# A nanobody against a BolA family regulator

The target was a BolA family transcriptional regulator from Fastidiosibacteraceae: MNTLEKEIIDKLEKAFSPSTLELIDETHKHQKHKQFQAGKSHFKLRIASEQLSSLSTLKAHQAIYTCLGELMQTQIHALSIQIDKS

The starting nanobody, numbered sequentially along its chain, was: EVQLVESGGGVVQPGGSLRLSCAASGFTFSDADMYWYRQAAGIERELIASIYYDGKTKYVDSVKGRFTISRDNSENTMYLQMNSLRAEDTGLYYCTAMVFDPEGEDTITFENYWGQGTLVTVSS

Predicted complex (target, then binder):
Amino acid sequence: MNTLEKEIIDKLEKAFSPSTLELIDETHKHQKHKQFQAGKSHFKLRIASEQLSSLSTLKAHQAIYTCLGELMQTQIHALSIQIDKS
Amino acid sequence: EVQLVESGGGVVQPGGSLRLSCAASGFTFSDADMYWYRQAAGIERELIASIYYDGKTKYVDSVKGRFTISRDNSENTMYLQMNSLRAEDTGLYYCTAMVFDPEGEDTITFENYWGQGTLVTVSS
């Protein structure tokens, strides 16, 4: 698990105390494309917490990317966020 | 193809004003959160202002009261009005966008994009 992944997980654990947290690096799925953007990462996130379950779907997703802050703008090109209920 | 094109940079005296524009295309502008970053020589990029899809704004303390971010969804354009400019405001100003796409009932994908930047020089 690399430094970026550890930072993402740490921020989410501190903010939401999730019961489920899974982060998958999907950058390799795009490396064969001619438009692949080097130095930018693609992730799939699966997360569940009581705090997120109390929000509407859009607000819960916004809370997650807001929590990641500058990582979202500077180090992550794409993030697919799946929020599990309960 | 997502494109973000900044304009309005230039040379201005301290105390002066500039208005930056960011023309956007290739995505649903009204759904995106938009940001201005700046970068002075030898320093990391700094987020300075945010405008969310619902029109709410946030600023860092160093620009509060002097800079105003706004958006015009009918023109697919974001603006930064910069007043009372100071030497420390000199830098390259970037427009950025967080574009989202729902993939189902419980999944949303977020993608970020950056413009090329427009240079602002305050009397130096």
């Amino acid at each position: 698990m690399n430094t970026l992944e550890k930072e993402i997980i740490d921020k989410l654990e501190k903010a939401f105390s999730p019961s489920t947290l899974e982060l998958i690096d999907e950058t390799h799925k795009h490396q064969k494309h001619k438009q692949f953007q080097a130095g930018k990462s693609h992730f799939k996130l699966r997360i569940a917490s009581e705090q997120l379950s109390s929000l509407s779907t859009l607000k819960a997703h916004q809370a997650i990317y807001t929590c990641l802050g500058e990582l979202m703008q500077t180090q992550i090109h794409a993030l697919s966020i799946q929020i599990d209920k309960s | 193809e997502v494109q973000l094109v900044e304009s309005g940079g230039g040379v201005v005296q301290p105390g002066g004003s500039l208005r930056l524009s960011c023309a956007a295309s290739g995505f649903t502008f009204s759904d995106a959160d938009m940001y201005w970053y700046r970068q002075a020589a030898g320093i990391e990029r700094e987020l300075i202002a945010s405008i969310y899809y619902d029109g709410k704004t946030k600023y860092v303390d160093s620009v509060k009261g002097r800079f105003t971010i706004s958006r015009d969804n009918s023109e697919n354009t974001m603006y930064l009005q910069m007043n009372s400019l100071r030497a420390e405001d000199t830098g390259l100003y970037y427009c950025t966008a967080m574009v989202f796409d729902p993939e189902g009932e419980d999944t949303i994908t977020f993608e970020n994009y950056w413009g090329q930047g427009t240079l602002v020089t305050v009397s130096s």

All structures were computed rather than measured, so every effect on binding is a prediction.

## CDR3 along the target strand

Trial 1 made D106N in CDR3. The aspartate had formed backbone hydrogen bonds with target H61 and I83, and its charge lay near target D84. The variant was predicted to bind better and became the incumbent, the design on which further replacements were made. Asparagine kept those bonds and added others to D84 and the I83 backbone, probably turning repulsion into attraction.

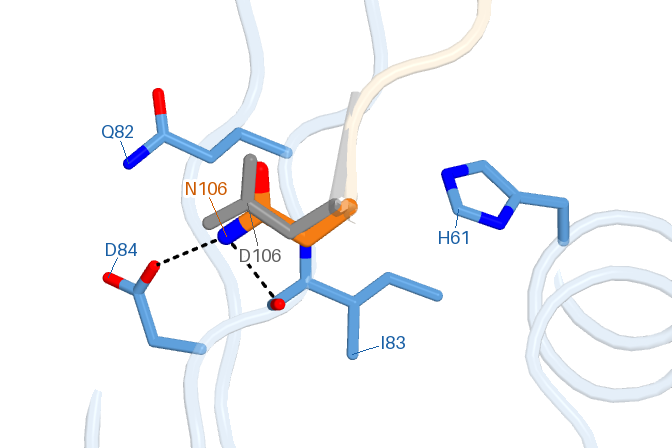
D106N, with the old side chain gray, the new one orange, and target H61, Q82, I83 and D84 blue. Only one of the repeated predictions is pictured each time, with dashes for its possible hydrogen bonds; the discussion ignores those that don't recur across predictions.

Trial 2 introduced I108A, where isoleucine had rested against target H61 and made backbone bonds with H61 and I81. Predicted binding was far worse, and no reliable complex emerged. A methyl group was probably too small to cover the histidine ring.

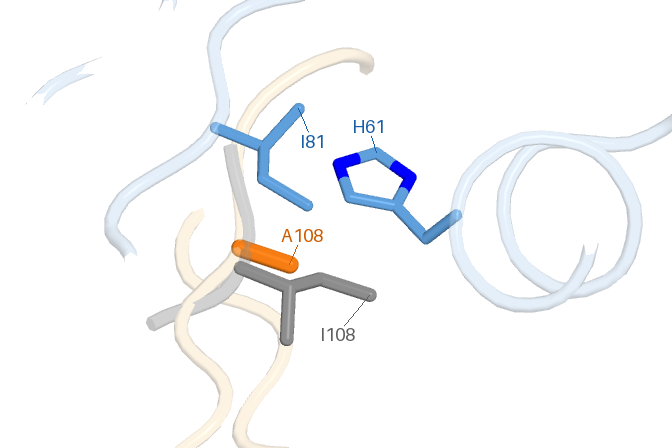
I108A beside target H61 and I81.

## The CDR1 margin

Y35N, in trial 3, replaced a CDR1 tyrosine that only grazed target Y65 and Q73. It was predicted to be deleterious. Asparagine still brushed Q73, but binder N112 and W114 lost contacts with that residue, and binder Y113 left target H77. The ring may have supported neighboring parts of the interface.

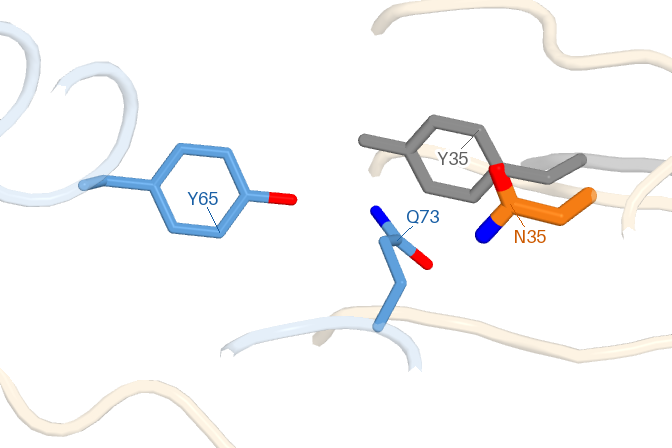
Y35N near target Y65 and Q73.

## The ends of the paired strand

Trial 4 tested N106F, removing the amide bonded to target I83 and D84. The variant was predicted to bind more weakly. Phenylalanine kept the backbone bonds and reached target K85, while binder T107 lost target Q82. The new contact apparently could not repay the missing side-chain hydrogen bonds.

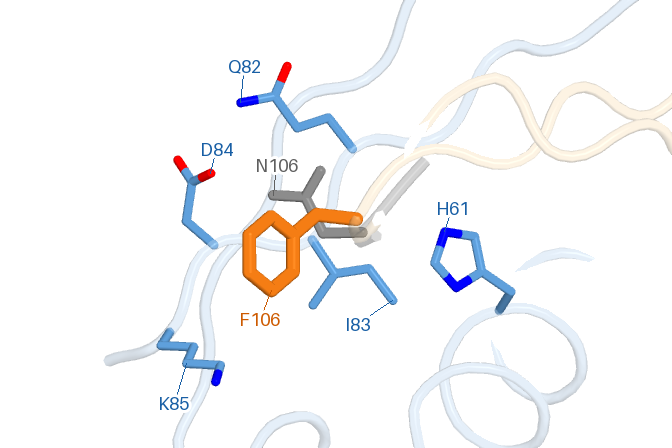
N106F with target H61, I83, D84 and K85.

In trial 5, N112E altered a CDR3 residue that lay against target Q73 and hydrogen-bonded to the backbones of target M72, I76 and H77. Predicted binding worsened. Glutamate formed a salt bridge with target K40 and stayed paired with H77, but lost M72, Q73 and I76 as surrounding contacts shifted. A likely cause was that a carboxylate cannot donate hydrogen bonds to backbone carbonyls.

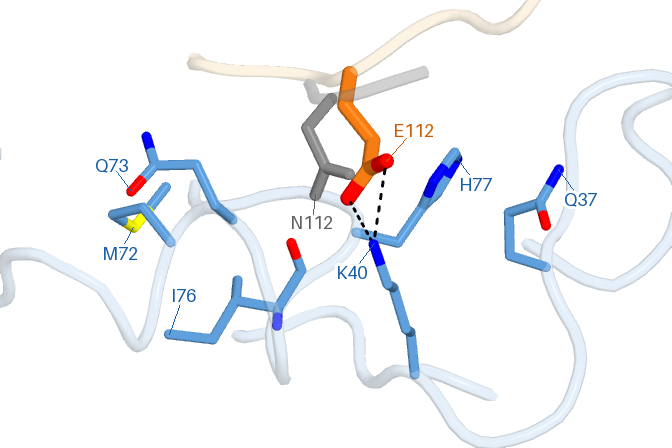
N112E among target K40, M72, Q73, I76 and H77.

## The middle of the strand

Trial 6 made F110T in CDR3, where phenylalanine had pressed against target H61 and I81 and paired its backbone with target L79. This design was predicted to bind far worse and could not be placed on the target with confidence. Small, polar threonine presumably left a hydrophobic space unfilled.

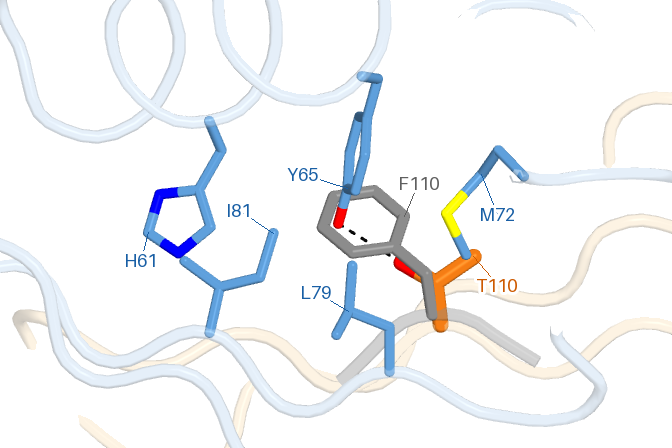
F110T with target H61, Y65, L79 and I81.

Trial 7 replaced the same ring, lying against target H61 and I81, through F110L. Weaker binding was predicted. Leucine retained L79 and I81 and touched target Y65 and M72, but H61 lost both this contact and its bond to binder N106. An aliphatic side chain seemed only a partial substitute for the broad ring.

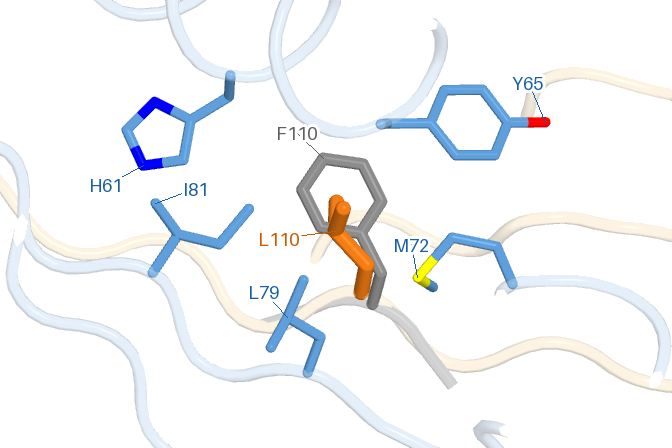
F110L among target H61, Y65, M72 and I81.

T107H, in trial 8, changed a CDR3 threonine that leaned on target Q82. The replacement was predicted to be strongly deleterious. Histidine added a hydrogen bond to target S80 and contact with I81, but binder N106 traded its side-chain bonds to target I83 and D84 for a bond to T57. Binder Y113 also lost target H77. The larger residue may have pushed its neighbor out of position.

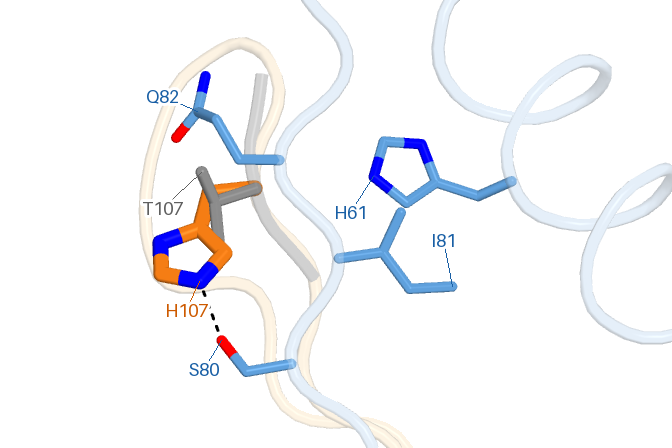
T107H beside target S80, I81 and Q82.

## CDR3 facing the target helices

Trial 9 combined M98I and D101E. Methionine had touched target M72, whereas the aspartate had no lasting target contact. The pair was predicted to bind more tightly and became the incumbent. Isoleucine met target Y65 and Q73, glutamate found no steady partner, and binder E111 eased away from target A78. The branched side chain may have fitted the helical surface better, although neither replacement was tested alone.

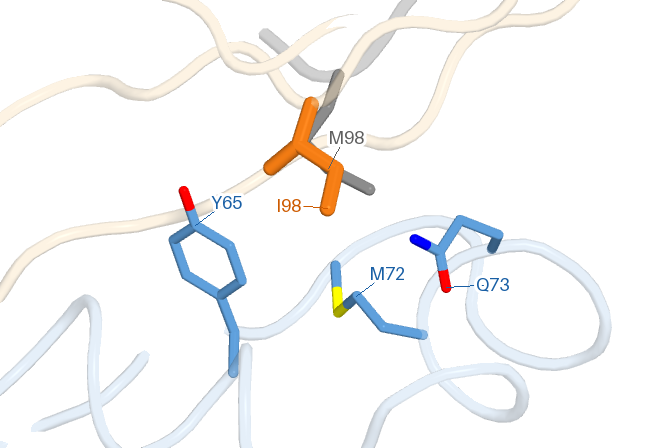
M98I with target Y65, M72 and Q73.

## Side chains along the paired strand

Trial 10 repeated T107H in the new incumbent, where threonine contacted target I81 and Q82. It was predicted to bind worse. Histidine again bonded to target S80, and binder N106 again gave up its side-chain bonds to I83 and D84, now engaging target T57 and Q82. The recurrence supported the idea that histidine disturbed its neighbor.

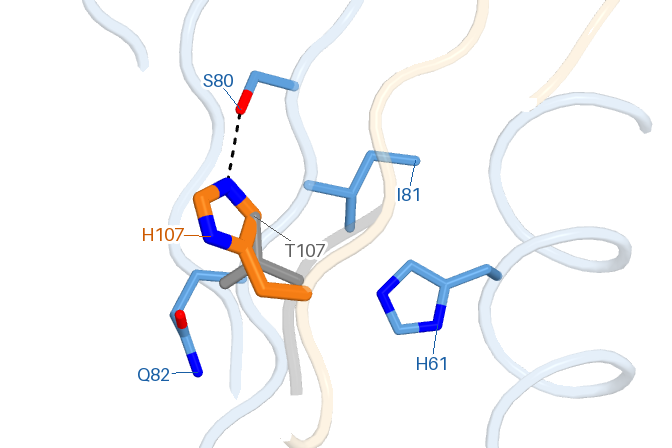
T107H near target H61, S80, I81 and Q82.

Trial 11 revisited N106F, with asparagine now nestled against target I83 and bonded to H61, I83 and D84. Much weaker binding was predicted. Phenylalanine preserved only the backbone pairing with I83. Elsewhere, binder T107 lost target Q82 and binder Y35 gained a bond to target Q73. The site again appeared to favor a compact hydrogen-bond donor.

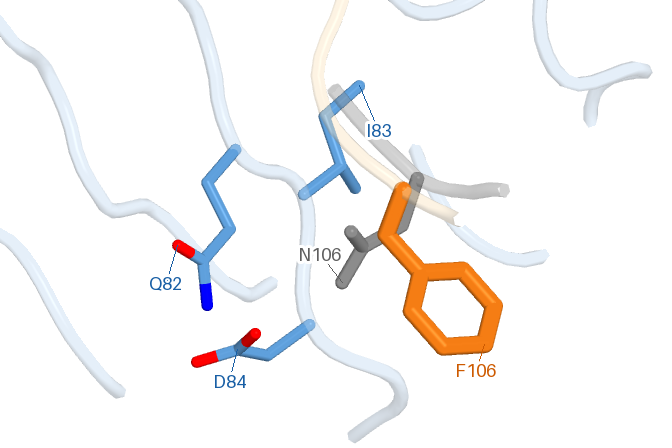
N106F beside target Q82, I83 and D84.

Trial 12 joined N106E with N112Q. The first asparagine had bonded to target H61, I83 and D84, and the second to the backbones of target M72, Q73, I76 and H77. Together the replacements were predicted to be severely deleterious, and no dependable binding arrangement was found. Renewed repulsion from D84 or an overlong amide at binder position 112 could have contributed, but their effects were inseparable.

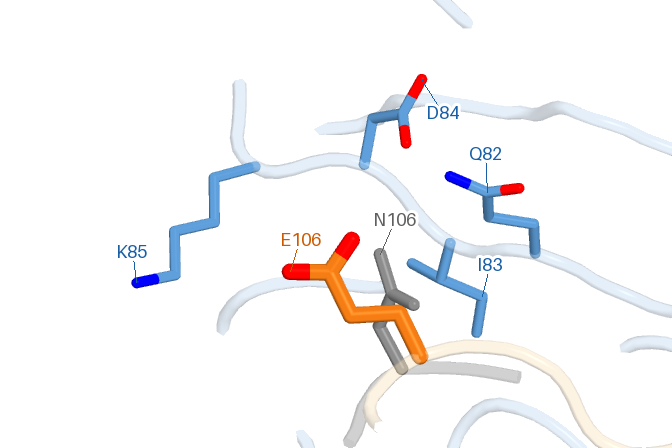
N106E with target Q82, I83, D84 and K85.

In trial 13, I108Y replaced the isoleucine lying against target L58 and H61. The variant was predicted to bind far more weakly. Tyrosine kept these contacts and the backbone bonds and also reached target T57, while binder T109 lost its hydrogen bond to target S80. These changes hardly explained so large an effect, though together with the alanine result they suggested a site selective for size.

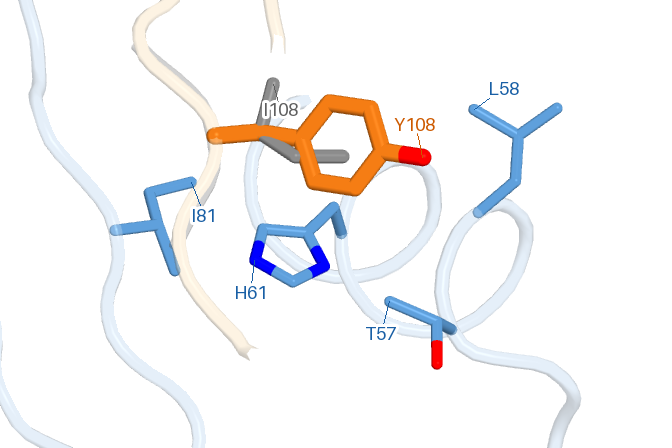
I108Y among target T57, L58, H61 and I81.

## Around the target H77 loop

Trial 14 paired E111Y with N112S in CDR3. Glutamate had only skimmed target H77 and A78, while asparagine bonded to the nearby target backbone and lay against Q73 and H77. The combination was predicted to be beneficial and was carried forward.

Tyrosine settled against H77 and A78. Serine preserved bonds to target M72, I76 and H77, and its backbone reached target Q37. In the binder framework, Y37 engaged target E70 and W114 leaned on target Q73. The new ring plausibly added buried surface while the serine hydroxyl remained a donor, but neither replacement could be credited alone.

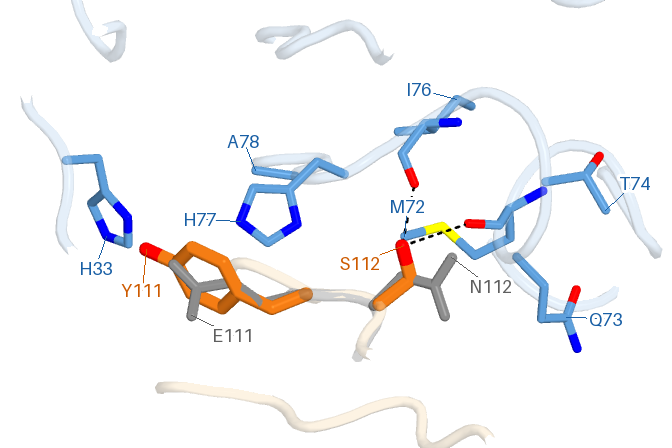
E111Y and N112S with target M72, Q73, I76, H77 and A78.

## Loop positions outside the contact surface

Trial 15 made P102I at a CDR3 position without persistent target contact. Tighter binding was predicted, and this design became the incumbent. Isoleucine had no regular partner either, so contacts did not explain the gain. Removing proline's backbone constraint may have let the loop adjust.

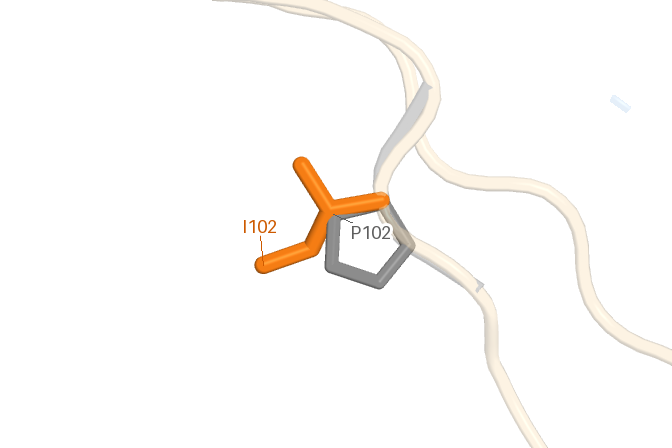
P102I, with no target residue close enough to be drawn.

K56T, in trial 16, changed a CDR2 lysine that had no stable contact with the target. It was predicted to be about neutral and was not kept. Threonine likewise stayed unengaged, which probably explained the indifference.

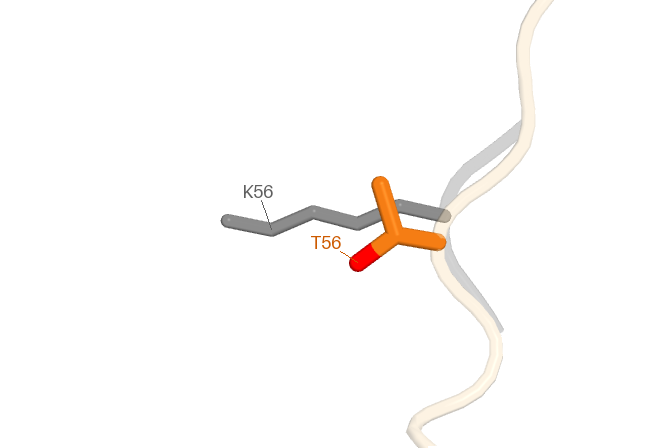
K56T, with no target residue near enough to show.

## Opposite target S80 and I83

Trial 17 combined N106L and T109N in CDR3. In this incumbent, asparagine bonded to target H61 and I83, though no longer to D84, and threonine touched and bonded to target S80. The pair was predicted to bind worse. Binder N109 maintained the S80 contacts, whereas leucine kept only its backbone bonds and binder T107 lost target Q82. Losing the amide's bond to I83 was a plausible cause, although T109N could also have contributed.

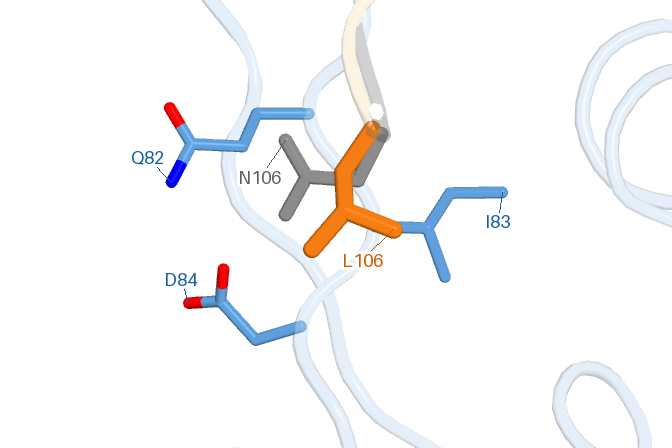
N106L beside target Q82, I83 and D84.

## The interface as a whole

The best design carried M98I, D101E, P102I, D106N, E111Y and N112S, and was predicted to bind far better than the starting nanobody: EVQLVESGGGVVQPGGSLRLSCAASGFTFSDADMYWYRQAAGIERELIASIYYDGKTKYVDSVKGRFTISRDNSENTMYLQMNSLRAEDTGLYYCTAIVFEIEGENTITFYSYWGQGTLVTVSS

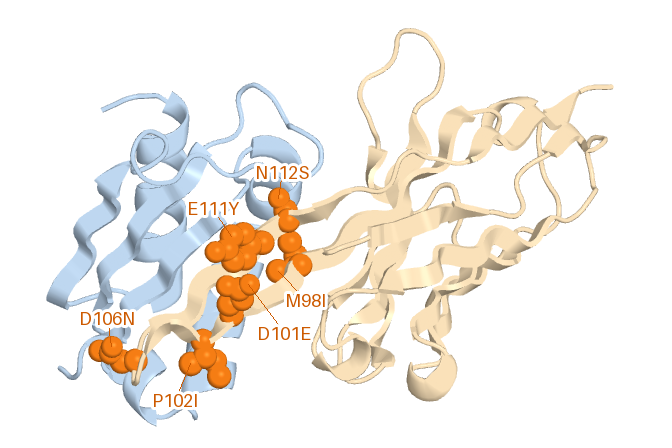
The final complex, with the target pale blue, the binder pale orange and the changed side chains as orange spheres.

The predictions favored a CDR3 whose residues 106, 108, 110 and 112 paired backbone to backbone with target I83, I81, L79 and H77. Nonpolar side chains suited the middle, with isoleucine at 108 against target L58 and H61, and phenylalanine at 110 against target H61, Y65 and I81. Compact, neutral hydrogen-bond donors suited the ends, namely asparagine at 106 and serine or asparagine at 112. Binder I98 and Y111, each favored as part of a pair, covered adjoining target surface.

The predictions disfavored acidic residues at either end of this strand, hydrophobic ones at 106, histidine at 107, a much smaller or larger residue at 108, and removal of the rings at binder positions 35 and 110.